The target was a PIN domain protein from Burkholderiaceae, possibly one domain of a longer chain. Its binding site was mostly helical, with a hydrophobic stretch running between charged and polar side chains. The binder was a 71-residue miniprotein. All structures here were computed, and every effect on binding is a prediction, with nothing measured.

Target sequence: MIGLDTNVLVRYFAQDDKVQSARATALIESLSVETPGYVTQVALVELVWVMTRAYSAAREDVATIIEALLRAKDFSVENSEVVWKALKVFASTKAASLIA

Starting binder: AKDQLKFALEFMIGIIEALIKEIKKKSPKKYRIFKKLLESAKKELDSDDDDEEVLESIFKKFIRILKLIKQ

Backbone model:
């Protein structure tokens, strides 16, 4: 099990640096069900923040990233059930946020 | 921009709330401490001041809460 820090995840999802993003992609593609990438709660939350603030990711893009991490067999997300519950609430509050 | 940052913070709140709910089962005393910290930070988020620096300060408070939960 390989710990994936926020920087690796940002390079992978943003694809914003030809060299660093290629290195991040190569690392993630080397993962397997037997040796998955571990994503901590802190790394996940920091990824969401960075994608939103630095890369202007829309709410839908962020939700897609989170869901991809949760569904991929090559990733192991810390307390994934908690993250699924938060994702479902996050997606369902879209209309409520627009009202406010 | 600011609205998207607030949604990111709401996602973080959902995670923290679910985690402290599990802590309540093991340690009601720790739950009360973390709940109080979370509610204080949520109150700042509910203010009309949504400047990026304020939102980043709130984000950092949420990160501190997450790190404390994991100790």
């Amino acid at each position: 099990m390989i710990g994936l820090d926020t920087n690796v995840l940002v390079r992978y999802f943003a694809q914003d640096d030809k060299v660093q993003s290629a290195r991040a992609t190569a690392l993630i593609e080397s993962l397997s069900v037997e040796t998955p990438g571990y994503v901590t709660q802190v790394a996940l939350v920091e990824l969401v923040w960075v994608m939103t603030r630095a890369y202007s990711a829309a709410r839908e893009d962020v939700a897609t990233i989170i869901e991809a991490l949760l569904r991929a067999k090559d990733f192991s997300v810390e307390n994934s059930e908690v993250v699924w519950k938060a994702l479902k609430v996050f997606a369902s509050t879209k209309a409520a946020s627009l009202i406010a | 921009a600011k609205d998207q940052l607030k949604f990111a913070l709401e996602f973080m709140i959902g995670i923290i709330e679910a985690l402290i709910k599990e802590i309540k089962k093991k340690s009601p005393k720790k739950y009360r401490i973390f709940k109080k910290l979370l509610e204080s930070a949520k109150k700042e988020l509910d203010s009309d001041d949504d400047d990026e620096e304020v939102l980043e300060s709130i984000f950092k408070k949420f990160i501190r809460i997450l790190k404390l939960i994991k100790q």

At the start, binder helix 1 lay along the site, with F11 against the target's L44, V48, I66, A86 and F90. Helix 3 ran beside it, covering the target's V42, V45 and W49 and forming salt bridges to its R53 and E78. Every replacement below was made in the binder, on the best design so far.

For I15F/E52Y/F59L, the prediction was that binding went down. In helix 1, F15 spread beyond the target's V82 to Q41, V45 and V83. In helix 3, L59 kept the target's W49 but no longer reached E46, and both binder salt bridges to the target's R53 disappeared. The larger ring at 15 had found more surface without a net benefit, though this mutant could not single out a culprit.

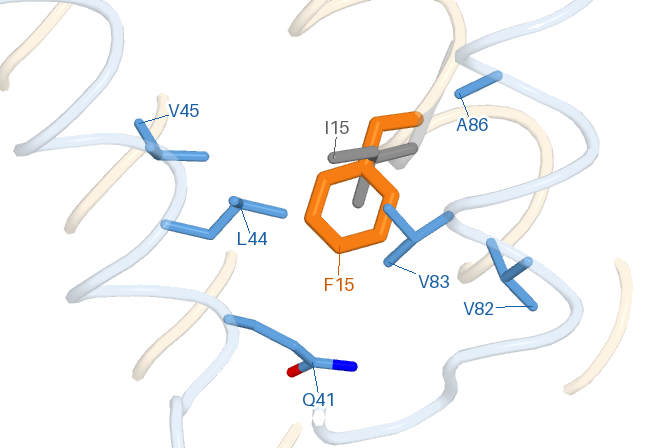
I15F beside the target's Q41, V45, V82 and V83, with the old side chain gray, the new one orange and target residues blue. Only one of the repeated predictions is pictured each time, with dashes for its possible hydrogen bonds; the discussion ignores those that don't recur across predictions.

The L9R/M12Y/F59Y mutant was expected to bind less tightly than the starting design. Binder L9 had rested on the target's W49, whereas R9 found no lasting partner. Y12 hydrogen-bonded to the target backbone at V45 and W49, and Y59 added V45 to its contacts, but binder F11 slipped off the target's L44 and F90. The new hydrogen bonds may not have repaid the lost hydrophobic packing.

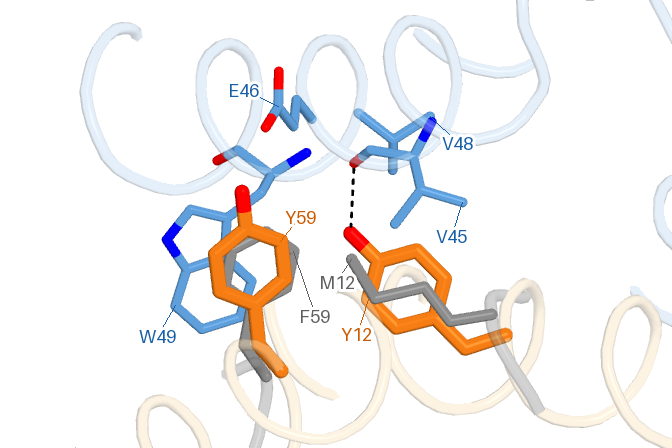
F59Y and M12Y with the target's V45, E46, V48 and W49.

Relative to the starting design, E10D/F11M/L19F made the modelled interaction much weaker. Binder position 10 had no stable contact either way, and F19 reached more of the target than leucine had. M11, however, kept only the target's I66 and F90, giving up L44, V48 and A86. A slim, flexible methionine probably filled that hollow less well than a ring, although the replacement was not isolated.

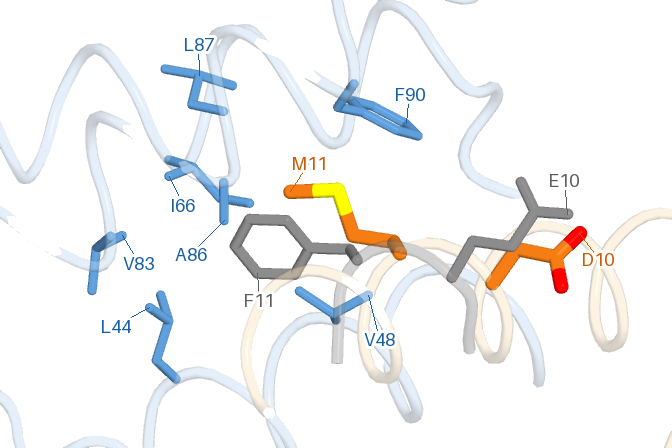
F11M and E10D, shown with the target's L44, V48, I66, A86 and F90.

Against the same baseline, Q4L/L5Y/E10K sharply lowered predicted affinity. Near the start of helix 1, L4 settled on the target's S56 and A58, Y5 kept leucine's partners W49, T52 and R53, and K10 reached the target's F90. Binder E52 lost its salt bridge, but the contacts hardly explained so large a drop. Putting lysine near the target's positive R59 was one possible cost.

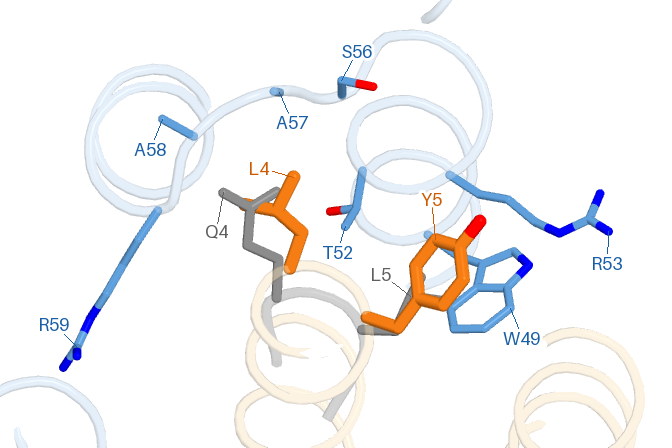
L5Y and Q4L near the target's W49, T52, R53, S56 and A58.

The computed call for Q4R alone was that binding stayed flat. Glutamine had only grazed the target loop from S56 to A58, while arginine hydrogen-bonded to the S56 backbone. Such a bond at an exposed edge competes with water, which may be why it bought so little.

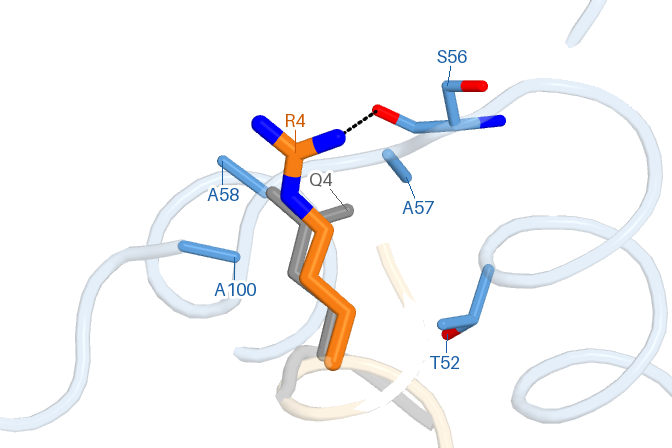
Q4R beside the target's T52, S56, A57 and A58.

The E52Y mutant was predicted to bind about as well as the starting design. Tyrosine lay against the target's R53 in place of a salt bridge, and binder E56 lost its bridge to that arginine too. These charge pairs therefore seemed dispensable, which shifted suspicion in the first mutant toward I15F and F59L.

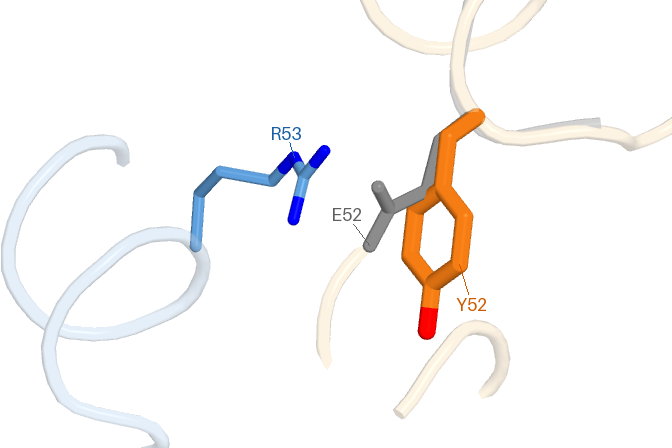
E52Y and the target's R53.

Compared with the starting design, G14F strengthened the predicted interaction. Glycine, in the middle of helix 1, had scarcely reached the target's A86. Phenylalanine covered A86, V89 and F90 and met K85 as well. Burying that nonpolar patch apparently outweighed binder F11's loss of contact with the target's L44 and V48, and replacing glycine may also have steadied the helix. This became the best design so far.

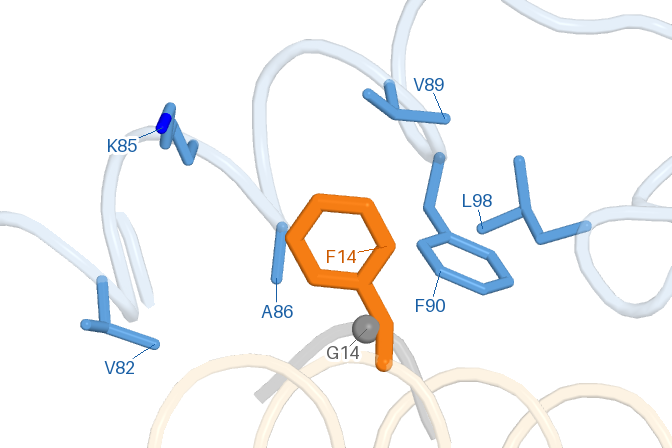
G14F among the target's K85, A86, V89 and F90.

With the G14F design as the baseline, A18V left predicted affinity about where it was. Both binder side chains touched only the target's V82, so the extra methyl groups seemed to find little more to bury. Alanine stayed.

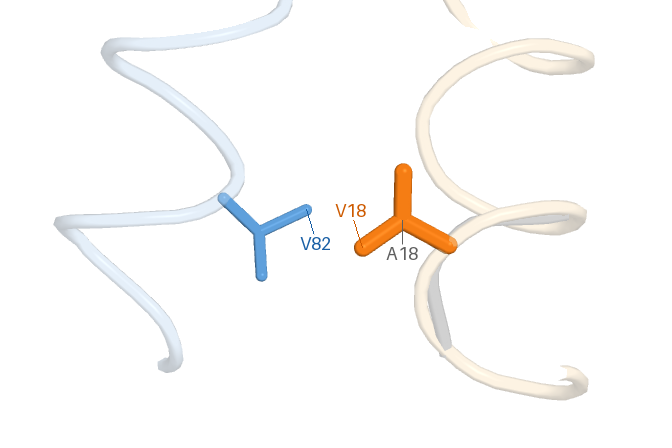
A18V next to the target's V82.

For F7D, the prediction was that binding went up. The binder's phenylalanine had lain against the target's R59 and F90. Aspartate kept both contacts and added a salt bridge to R59, and binder E10, a turn along the helix, paired with the same arginine. Binder Q4 also gained a hydrogen bond to the target's S56 backbone. This spot apparently suited a negative charge better than a ring, and F7D was carried forward with G14F.

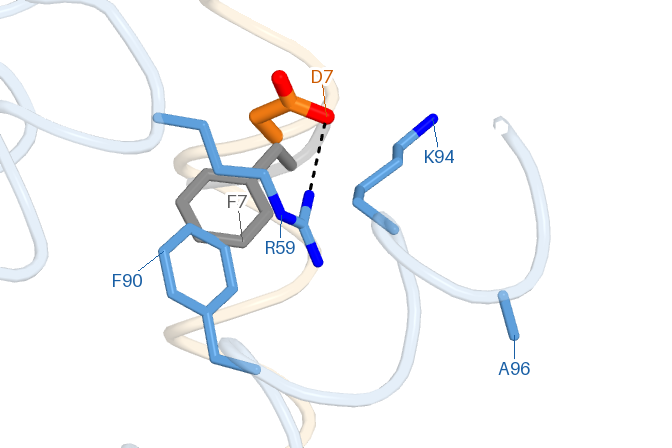
F7D with the target's R59, F90 and K94.

The E22V mutant was expected to bind about as tightly as the best design so far. It removed a salt bridge between helix 1 and the target's K85, and valine made no persistent contact in its place. That pair was probably too exposed to contribute much. The replacement was not kept.

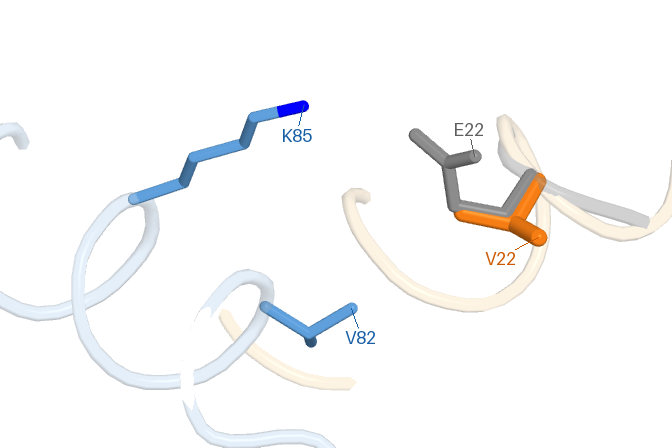
E22V near the target's V82 and K85.

Relative to the best design so far, F14K/L55K/F59K weakened the modelled interaction. K14 still lay on the target's A86 and V89 but lost F90. Binder position 55 only brushed the target's W49 before and after, while K59 traded packing on V45 for a salt bridge to E46. Stripping two rings from nonpolar surface plausibly cost more than the charge pair returned, though the shares could not be separated.

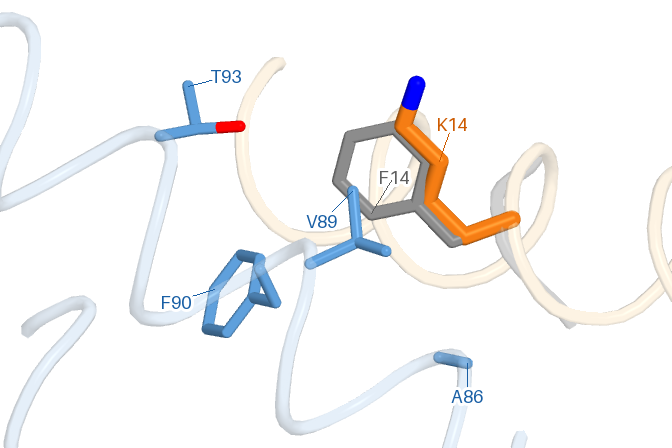
F14K against the target's A86, V89, F90 and T93.

Measured against that same design in the calculations, F11Q/A18P/E52K lowered affinity. Binder F11 had by then been touching the target's L44, V48, I66, A86, L87 and F90, and the polar glutamine retained only F90. P18 still met the target's V82, but proline tends to disrupt a helix. K52 gave up the salt bridge to the target's R53. Either helix 1 replacement could have accounted for the decline.

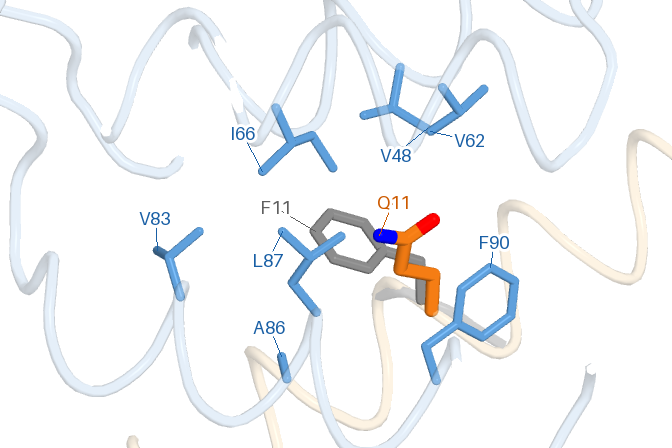
F11Q with the target's V48, I66, A86, L87 and F90.

The computed call for M12L was that binding dropped. The binder's methionine had spanned the target's V45 and W49, whereas leucine reached only V45, and binder L66 came off V45 too. Since both residues are hydrophobic, shape was the likely issue. An unbranched, flexible chain seemed to fit here, consistent with the earlier decline of the mutant carrying tyrosine.

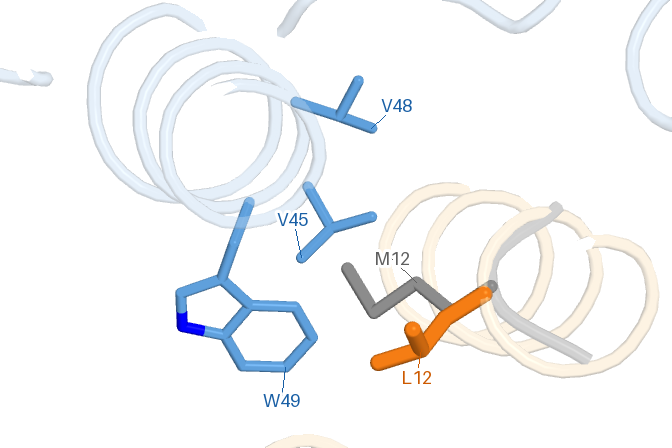
M12L beside the target's V45, V48 and W49.

The Q4R/L19N/I63R mutant was predicted to bind more tightly than the best design so far, and it took over that role. R4 kept the hydrogen bond to the target's S56 backbone and added packing on S56. N19 exchanged leucine's contacts with the target's N79 and V82 for a hydrogen bond to Q41. In helix 3, R63 left the target's V45 to lie along V42 and form a salt bridge with E46. Q4R had been neutral in an earlier background, so matching polar partners at 19 and 63 was the likelier source of the gain, though neither was tried alone.

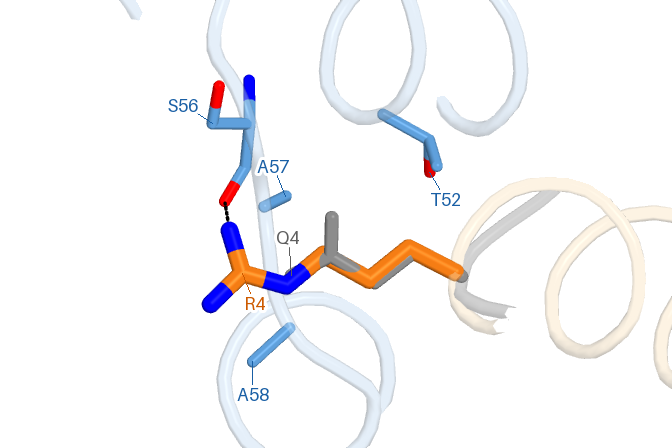
Q4R with the target's T52, S56, A57 and A58.

Relative to this new best design, E52K made the predicted interaction neither stronger nor weaker. The binder's lysine hardly touched the target's R53, and the salt bridge was gone. As with tyrosine, position 52 appeared tolerant, suggesting that E52K had mattered little in the F11Q mutant. Glutamate stayed.

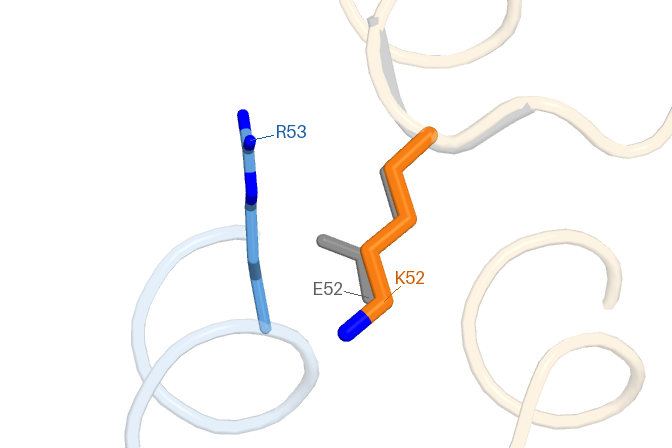
E52K and the target's R53.

On the same baseline, F14Y/I15V/K67R kept modelled affinity roughly level and was not adopted. Y14 still covered the target's A86, V89 and F90 but lost L98, and the shorter V15 kept A86 but lost V83. R67 gained a salt bridge to the target's E46 while binder K70 lost its own to E78. These conservative changes may have been individually minor or may have cancelled out.

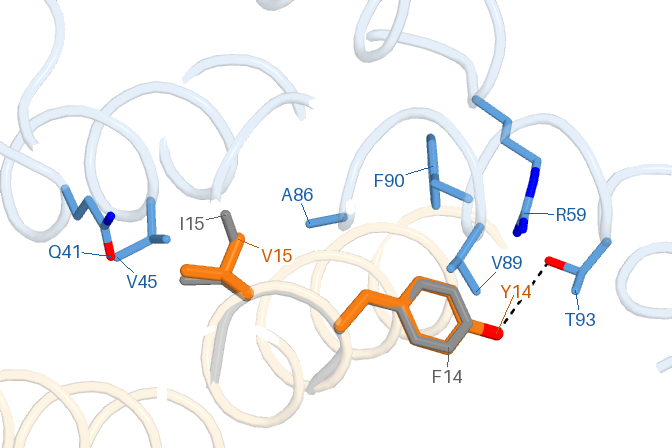
F14Y and I15V near the target's Q41, V45, A86, V89 and F90.

For K70N, the prediction was no real change in binding. At the end of helix 3, lysine had touched the target's Q41, formed a salt bridge with E78 and hydrogen-bonded to N79. Asparagine merely rested against E78. That polar network looked elaborate but seemed to add little, and the replacement was not carried forward.

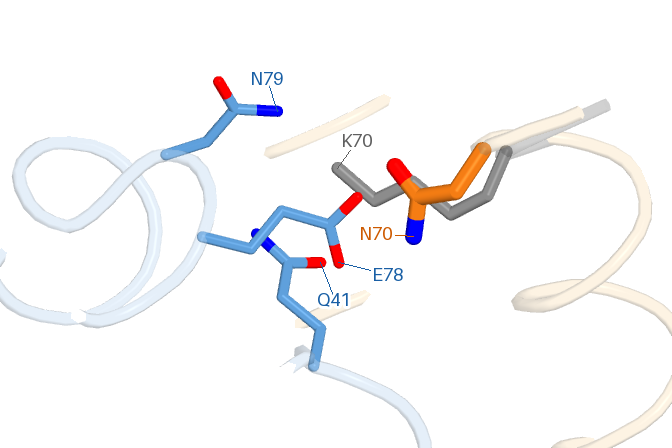
K70N with the target's Q41, E78 and N79.

The best design overall carried Q4R/F7D/G14F/L19N/I63R. It was predicted to bind far better than the starting design, with a confidently modelled interface.

Final binder: AKDRLKDALEFMIFIIEANIKEIKKKSPKKYRIFKKLLESAKKELDSDDDDEEVLESIFKKFRRILKLIKQ

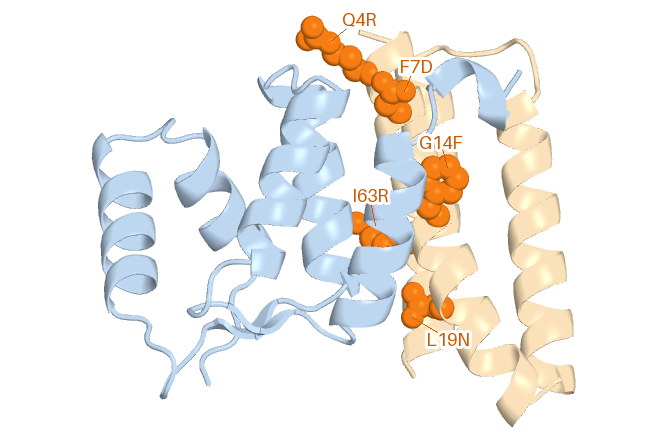
The final complex, with the target pale blue, the binder pale orange and the side chains that differ from the start as orange spheres.

Taken together, the predictions favored a hydrophobic center on binder helix 1. That meant phenylalanine at 11 against the target's L44, V48, I66 and F90, an aromatic ring at 14 over A86, V89 and F90, and methionine at 12 on V45. Binder L5, L9 and F59 covered the target's W49 and looked worth keeping, although they were changed only in combinations.

Around that center, the predictions favored particular polar matches. The clearest was aspartate at binder position 7, joined by E10, facing the target's R59. Asparagine at 19 for the target's Q41 and arginine at 63 for its E46 were supported only as part of a group. The salt bridges from binder positions 22, 52 and 70 could each be lost with little predicted effect.

The things to avoid were leucine at 12 and, on evidence from combined replacements, giving up the rings at 11, 14 or 59 or putting proline within helix 1. Extra contacts alone were a poor guide, since several mutants gained them and were still predicted to bind less well.